# Swapping side chains in an antibody against a Bacteriovorax nuclease-domain protein

The target sequence: MKPTSLSEIKISPANIGIALITKLEIDLVHVNYGLDCNTKKYKGKARSNFSEVEIANIFSSLEGLFLNPTGKKDEYLYFAYKIKYLKKFHLLAFCIHKNSINTAGIITLYKIKN

The starting antibody, heavy and light variable domains: VH: QVQLQESGPGLVKPSETLSLTCTVSGGSVSSSDYFWGWIRQPPGKGLEWIGSIYVGVITFYNPSLKSRVTISVDTSKNQFSLKMNSMTAADTAVYYCAREPVPTITERRRDAAGLLDYWGQGTLVTVSS VL: QSALTQPPSVSGAPGQRVAISCTGSSANIGGGNSVHWYQQLPRTAPKLLIYGSDLRPSGVPDRFSGSQSGTSASLVITGLQPEDEADYFCQSYDYNNQYGVFGTGTKVTVL

Folding the sequences together gives this model.
């Protein structure tokens, strides 16, 4: 089985309108390698090298923005947004469980190629 | 530029399953920049969102339809598909596929969730006994 | 059902101004979500006309404009042309329905 690097980190609070986020849940392997949804395997080469600190800093930069969910399924609100980080656009996707609204689960962070 | 083309049967018998495919050209169905959606329009009536897929992550469905709808992707063919079970006469409609951009965070603070920037030409599906 | 409300029809003579209202609730337009507008010419697919409440895609004439305030949005067509005869639909994301909800549609008739 492939390893996971799931972790939970505290962040500088980020008020995104519908919630005040104080913690992130991150699987760094999933973020940096991505999952091929057809094969259910991680791609063989890392597409990025984000650290937990970088992800936390990117997320904290959302402070003061009103973000609407981009989807809802079961007990989760989903957010998928393009953001600018170090002058490049990135896709950031995360979810919030309605019963744990201070924790955002990072689904993906990915630099958009032009 | 991206183009979307629906394909599938134009006639479906009551209680049977509709299967439609949308072929994407000029872009990748697996792009993280987009959701891919299905919308329908009964003749002479308004538009109804059926569902959308964010490839590799999650699929969203109209709650009124979700018990009988499945959206899937075949990345090797650059296609996404709709299956809708238990068709009735009320499901007669033009079915469209469409592309939904992921919204961008800007200083404006207004998001663009739900935006459909490119549509297929549509395919009429008639449910007839 | 949870559709955004539009007048069923509006009409105007060539060169005139028409306005189409789109009325929602706190769960969509009133929650700060952008409003998108689509033009559907007879027997064709809808085409994006206005997005982000007031932005025009490349190729859309500046006689089309949009605005949003409170729980409502408006599409204005100035200098009405015969080719503007079409159905117009607004759309906004709705928290309660978990998707982008369309308006009921407005037929614009050019007299």

The target was the Phage-Barnase-EndoU-ColicinE5/D-RelE like nuclease 3 domain-containing protein of an unclassified Bacteriovorax. Every structure was predicted, and every binding outcome was inferred from those structures rather than measured. Numbering runs sequentially along each chain, and antibody residues are marked heavy or light.

The site spanned several target strands and the loop from Leu65 to Pro69. In CDR-H3, the third heavy-chain binding loop, heavy Pro103 and Ile105 formed backbone hydrogen bonds with target Lys82. CDR-H1 lay against target Leu91, Tyr110 and Ile112, CDR-H2 covered the area around target Tyr78, and the light chain met target Asn68, Pro69 and Lys72. Each trial was compared with its parent, the best design up to that point.

## Trial 1: heavy Thr104Ile

In the model, heavy Thr104Ile seemed to leave affinity for the target far lower. The CDR-H3 threonine had rested against target Lys82 and Phe89, and the variant could not be placed reliably. Isoleucine is larger and lacks the hydroxyl, but the contacts did not explain so large a loss. The parent was kept.

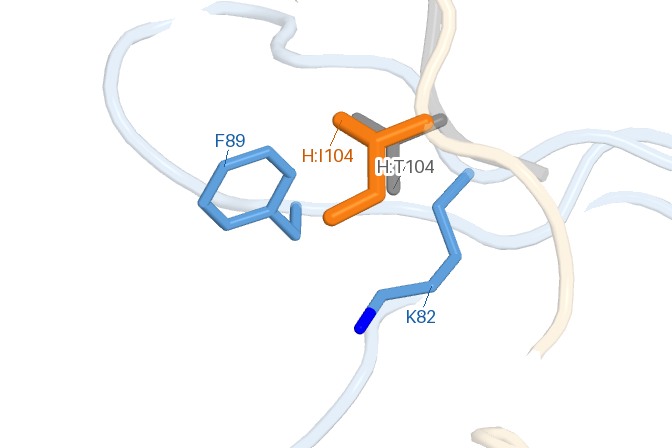
Heavy Thr104Ile, with the old side chain in gray, the new one in orange, and target Lys82 and Phe89 in blue. Here and below, any dashes link polar atoms that lie close in one sampled model; the text counts only contacts that most of the models share.

## Trial 2: light Gly32Pro

The predicted consequence of light Gly32Pro was roughly preserved binding. The CDR-L1 glycine had no consistent partner, whereas proline reached target Phe66. Meanwhile, heavy Pro103 lost contact with target Thr70, and heavy Arg109 with target Leu65. Gain and loss may have cancelled, and the swap was not retained.

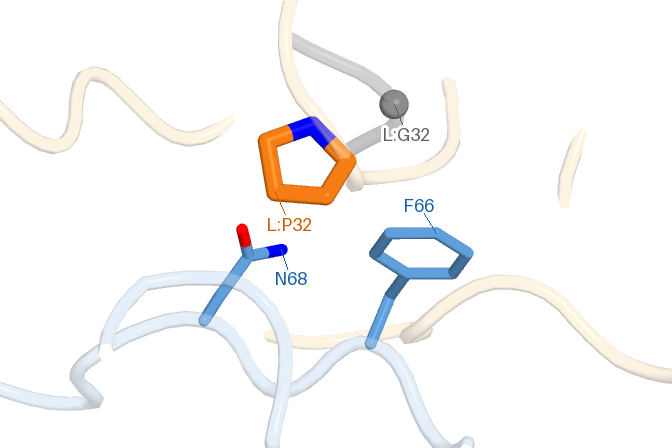
Light Gly32Pro beside target Phe66 and Asn68.

## Trial 3: heavy Asp111Leu and light Asn33Gln

On this prediction, heavy Asp111Leu with light Asn33Gln made binding far weaker. Heavy Asp111 in CDR-H3 had hydrogen-bonded to target Asn68 and Tyr81, and light Asn33 in CDR-L1 to the same asparagine. The variant had no dependable binding geometry. Leucine's side chain cannot form hydrogen bonds and glutamine reaches farther than asparagine, so either could have disturbed this polar network. Both were dropped.

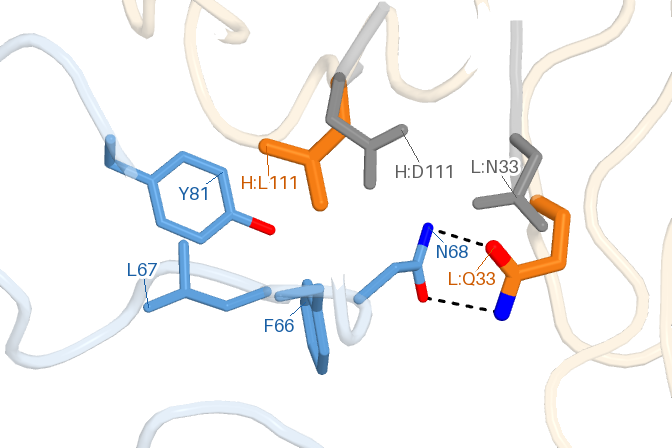
Heavy Asp111Leu and light Asn33Gln with target Phe66, Leu67, Asn68 and Tyr81.

## Trial 4: heavy Gly56Ala and Phe60Ile

Introducing heavy Gly56Ala and Phe60Ile into CDR-H2 greatly decreased predicted affinity. The glycine had only grazed target Cys37, while the phenylalanine lay across target Gly71, Lys72 and Tyr78. The variant's placement was uncertain. Losing the flat ring could have spoiled the packing, or alanine could have restricted the loop's backbone. The parent stayed.

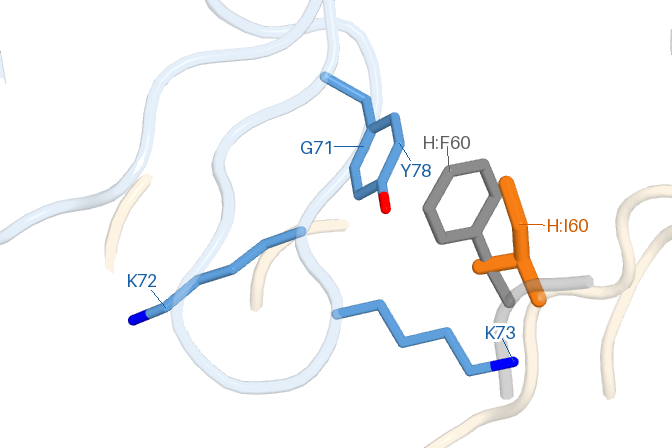
Heavy Phe60Ile, laid onto the parent's pose, with target Gly71, Lys72, Lys73 and Tyr78.

## Trial 5: heavy Asp33Phe

Heavy Asp33Phe appeared to leave computed affinity lower. The CDR-H1 aspartate had touched target Ile112, and no trustworthy pose emerged with phenylalanine. Despite that hydrophobic neighbor, the position may suit an acid better than a bulky ring, since target Lys82 was also nearby. The swap was discarded.

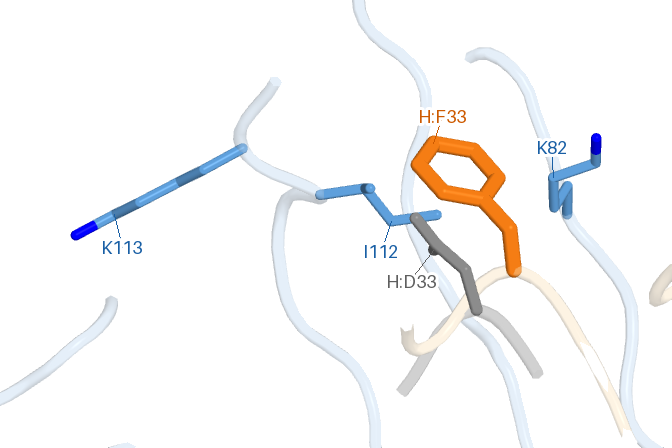
Heavy Asp33Phe near target Lys82, Ile112 and Lys113.

## Trial 6: heavy Phe35Leu and Tyr54Lys

The modelled consequence of heavy Phe35Leu with Tyr54Lys was severely weakened binding. Heavy Phe35 in CDR-H1 had brushed target Thr70 and Ala80, and heavy Tyr54 in CDR-H2 had leaned on that alanine. The new contacts could not be resolved. Removing both rings and bringing a charge toward a nonpolar spot plausibly hurt, although the effects were inseparable. Neither swap was kept.

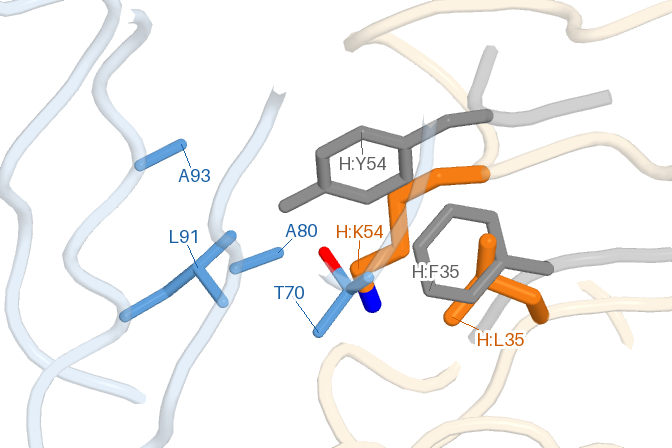
Heavy Phe35Leu and Tyr54Lys with target Thr70, Ala80, Leu91 and Ala93.

## Trial 7: heavy Val102Pro

By this prediction, heavy Val102Pro made binding weaker. The CDR-H3 valine had nestled against target Ala80, Tyr81 and Leu91, and the variant found no reliable fit. A proline directly before heavy Pro103 may have constrained the segment that paired with the target's strand. Valine remained.

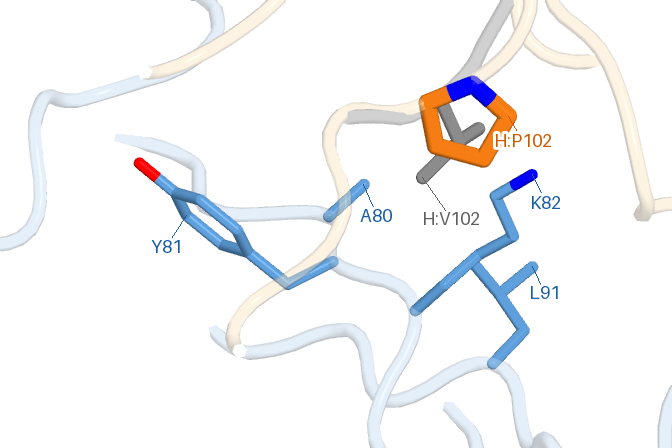
Heavy Val102Pro with target Ala80, Tyr81, Lys82 and Leu91.

## Trial 8: heavy Asp33Glu

Introducing heavy Asp33Glu increased the antibody's predicted affinity. Glutamate kept the aspartate's contact with target Ile112 and added packing and a salt bridge with target Lys82. Its extra methylene probably brought the negative charge within reach of the lysine. Packing was lost between heavy Arg109 and target Leu65, and between heavy Asp111 and target Asn68. This design became the parent.

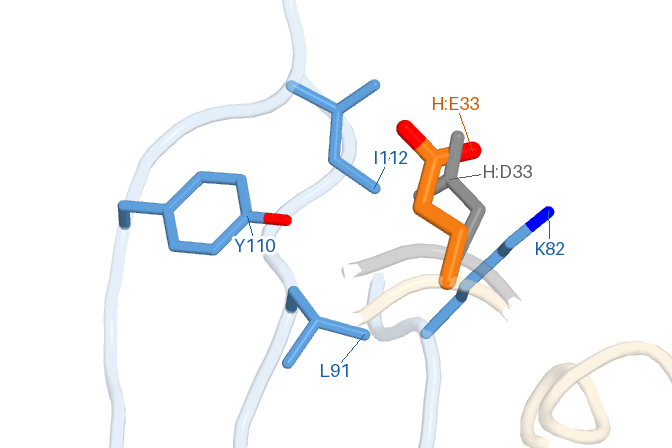
Heavy Asp33Glu among target Lys82, Leu91, Tyr110 and Ile112.

## Trial 9: heavy Ser32Asp and Phe35Trp

Heavy Ser32Asp with Phe35Trp seemed to leave modelled affinity far lower. In the parent's CDR-H1, the serine sat against target Leu91 and Tyr110, and the phenylalanine against target Ala80. The variant could not be positioned with confidence. A charge on a largely nonpolar patch, an oversized ring, or both could have been responsible. The pair was set aside.

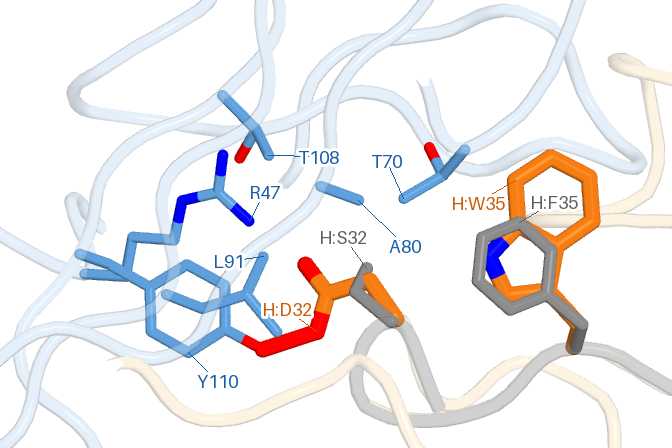
Heavy Ser32Asp and Phe35Trp with target residues including Thr70, Ala80, Leu91 and Tyr110.

## Trial 10: heavy Arg110Lys

The computed consequence of heavy Arg110Lys was essentially preserved binding. The CDR-H3 arginine had lain against target Phe66, while lysine kept the charge but made no lasting contact. That packing apparently contributed little. The parent was unchanged.

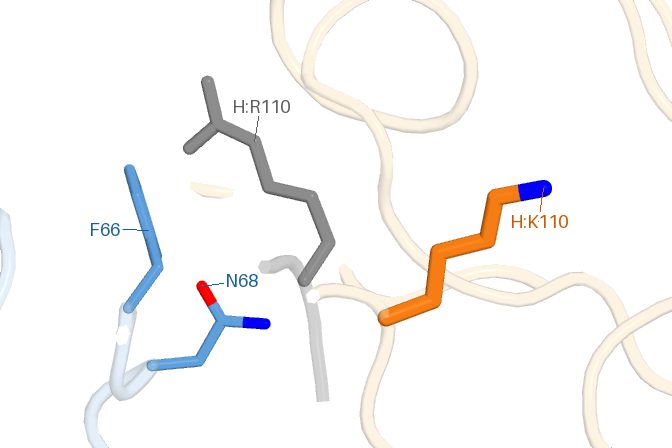
Heavy Arg110Lys near target Phe66 and Asn68.

## Trial 11: light Gln98Tyr

On this prediction, light Gln98Tyr made binding stronger. The CDR-L3 glutamine had met only target Lys72, whereas tyrosine also covered target Pro69, Gly71 and Leu77. Its broad ring likely fitted this surface better than a slender polar side chain. Heavy Glu33 lost its contact with target Ile112. The swap joined heavy Asp33Glu in the new parent.

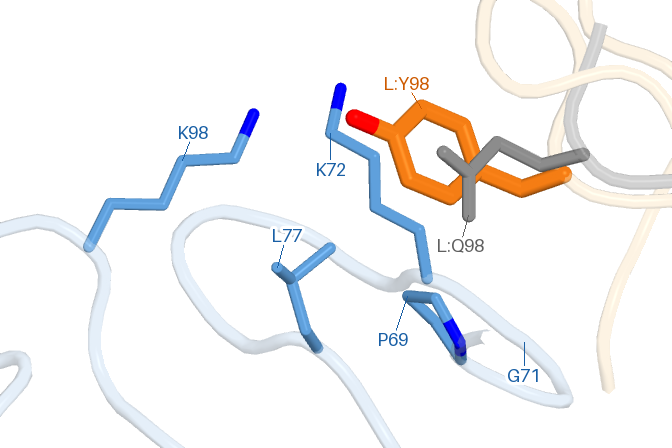
Light Gln98Tyr with target Pro69, Gly71, Lys72, Leu77 and Lys98.

## Trial 12: heavy Tyr54Asp and Asp111Asn

Introducing heavy Tyr54Asp and Asp111Asn decreased expected affinity. Heavy Asp54 lost the tyrosine's hold on target Ala80. Heavy Asn111 hydrogen-bonded to target Tyr81, where the aspartate had packed against that ring and bonded to target Asn68. Other heavy-chain packing against target Lys73, Lys82 and Ile107 also disappeared, suggesting a wider loosening that could not be assigned to either swap. Both were dropped.

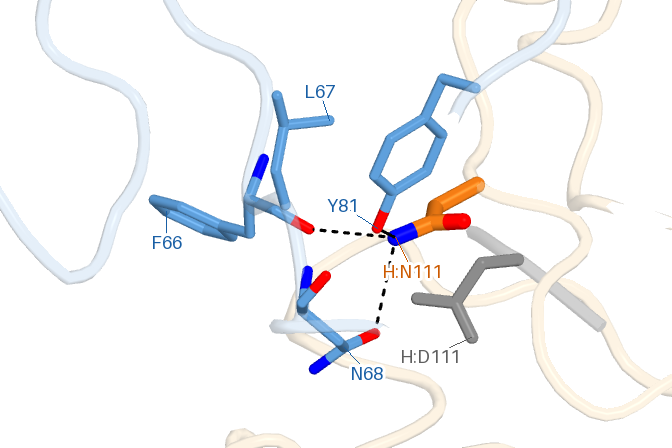
Heavy Asp111Asn with target Phe66, Leu67, Asn68 and Tyr81.

## Trial 13: heavy Val55Ser and Glu100Arg

Heavy Val55Ser with Glu100Arg appeared to leave predicted affinity higher. Neither original residue had consistently touched the target. The CDR-H2 serine just skimmed target Cys37, while the CDR-H3 arginine hydrogen-bonded to the backbone of target Thr70. Arginine can donate to a backbone carbonyl as glutamate cannot, a plausible benefit, though neither swap was tested alone.

Elsewhere, heavy Tyr54 gained target Ala93, and heavy Phe60 replaced heavy Ile58 against target Lys73. Heavy Val57 left target Ile107, and heavy Asp111 lost its bond to target Asn68. Both swaps were carried forward.

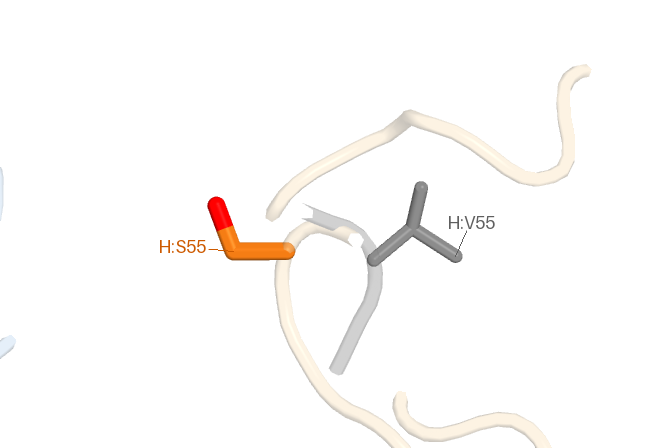
Heavy Val55Ser, with no target residue close enough to be drawn.

## Trial 14: heavy Thr59Ile and Phe60Tyr

The predicted consequence of heavy Thr59Ile with Phe60Tyr was weakened binding. In CDR-H2, isoleucine traded the threonine's hydrogen bond to target Lys73 for a backbone bond with target Lys72 and packing against target Gly71 and Tyr78. Tyrosine merely brushed target Gly71 and Lys72, where phenylalanine had covered those residues plus Lys73 and Tyr78. Heavy Asp111 gained packing against target Tyr81, and heavy Tyr54 lost target Ala93. The lost aromatic packing may have outweighed the gains, and the parent stayed.

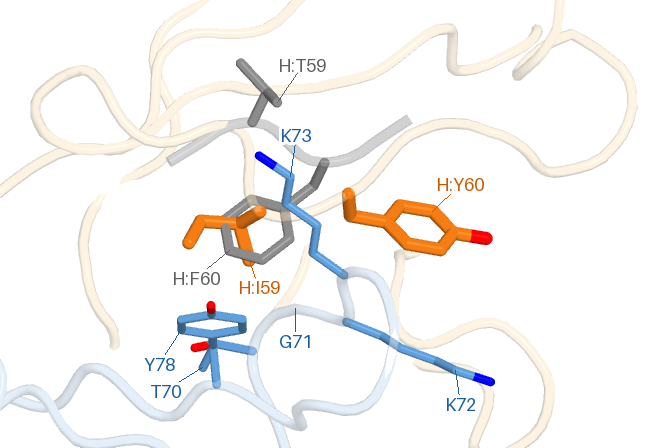
Heavy Thr59Ile and Phe60Tyr with target Thr70 through Lys73 and Tyr78.

## Trial 15: heavy Thr59Pro and Thr104Ile

By this prediction, heavy Thr59Pro with Thr104Ile made binding little different. Proline rested against target Lys73 in place of the threonine's hydrogen bond, and isoleucine kept the contacts with target Lys82 and Phe89. Light Tyr99 gained a hydrogen bond to the backbone of target Lys72. Heavy Thr104Ile had fared far worse alone in the starting antibody, so its effect apparently depended on the surrounding sequence. Neither swap was adopted.

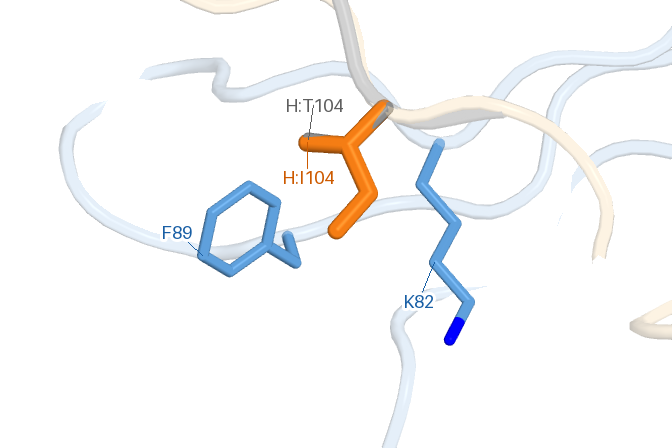
Heavy Thr104Ile beside target Lys82 and Phe89.

## The resulting antibody

The best design overall came from trial 13: VH: QVQLQESGPGLVKPSETLSLTCTVSGGSVSSSEYFWGWIRQPPGKGLEWIGSIYSGVITFYNPSLKSRVTISVDTSKNQFSLKMNSMTAADTAVYYCARRPVPTITERRRDAAGLLDYWGQGTLVTVSS VL: QSALTQPPSVSGAPGQRVAISCTGSSANIGGGNSVHWYQQLPRTAPKLLIYGSDLRPSGVPDRFSGSQSGTSASLVITGLQPEDEADYFCQSYDYNNYYGVFGTGTKVTVL

It carried heavy Asp33Glu, Val55Ser and Glu100Arg, together with light Gln98Tyr. It was predicted to bind far better than the starting antibody, and its interface was modelled with confidence.

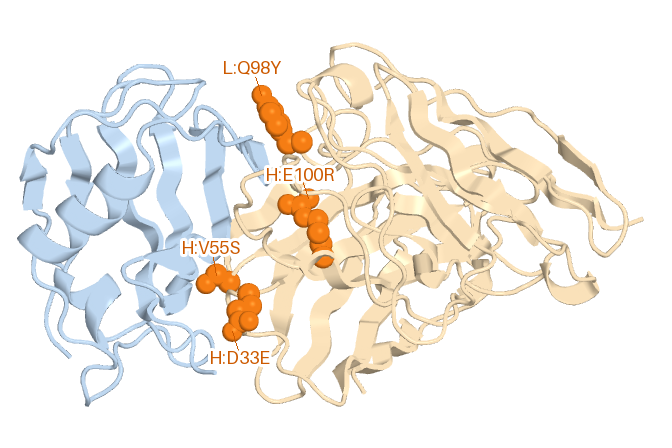
The whole final complex, with the target in pale blue, the antibody in pale orange, and side chains that differ from the start as orange spheres.

## What this target wants from a binder

The predictions favored a CDR-H3 paired with the backbone of target Lys82 through heavy Pro103 and Ile105, with heavy Val102 and Ile105 supplying branched hydrophobic side chains. Around that core, they favored a long acidic side chain at heavy 33 to reach target Lys82, and an aromatic ring at light 98 to cover target Pro69, Gly71, Lys72 and Leu77. A long hydrogen-bond donor at heavy 100, facing target Thr70, was favored in combination with serine at heavy 55.

With less certainty, because the evidence came from paired swaps, they favored keeping a small, neutral residue at heavy 32, phenylalanine at heavy 35 and 60, and tyrosine at heavy 54. The same held for the polar light Asn33 and heavy Asp111, although the latter had no steady contact in the final complex.

The models argued against a bulky ring at heavy 33 and proline at heavy 102, and made isoleucine at heavy 104 a risk with no evident gain. They also disfavored combinations that put a charge at heavy 32 or 54, against the target's nonpolar strand surface.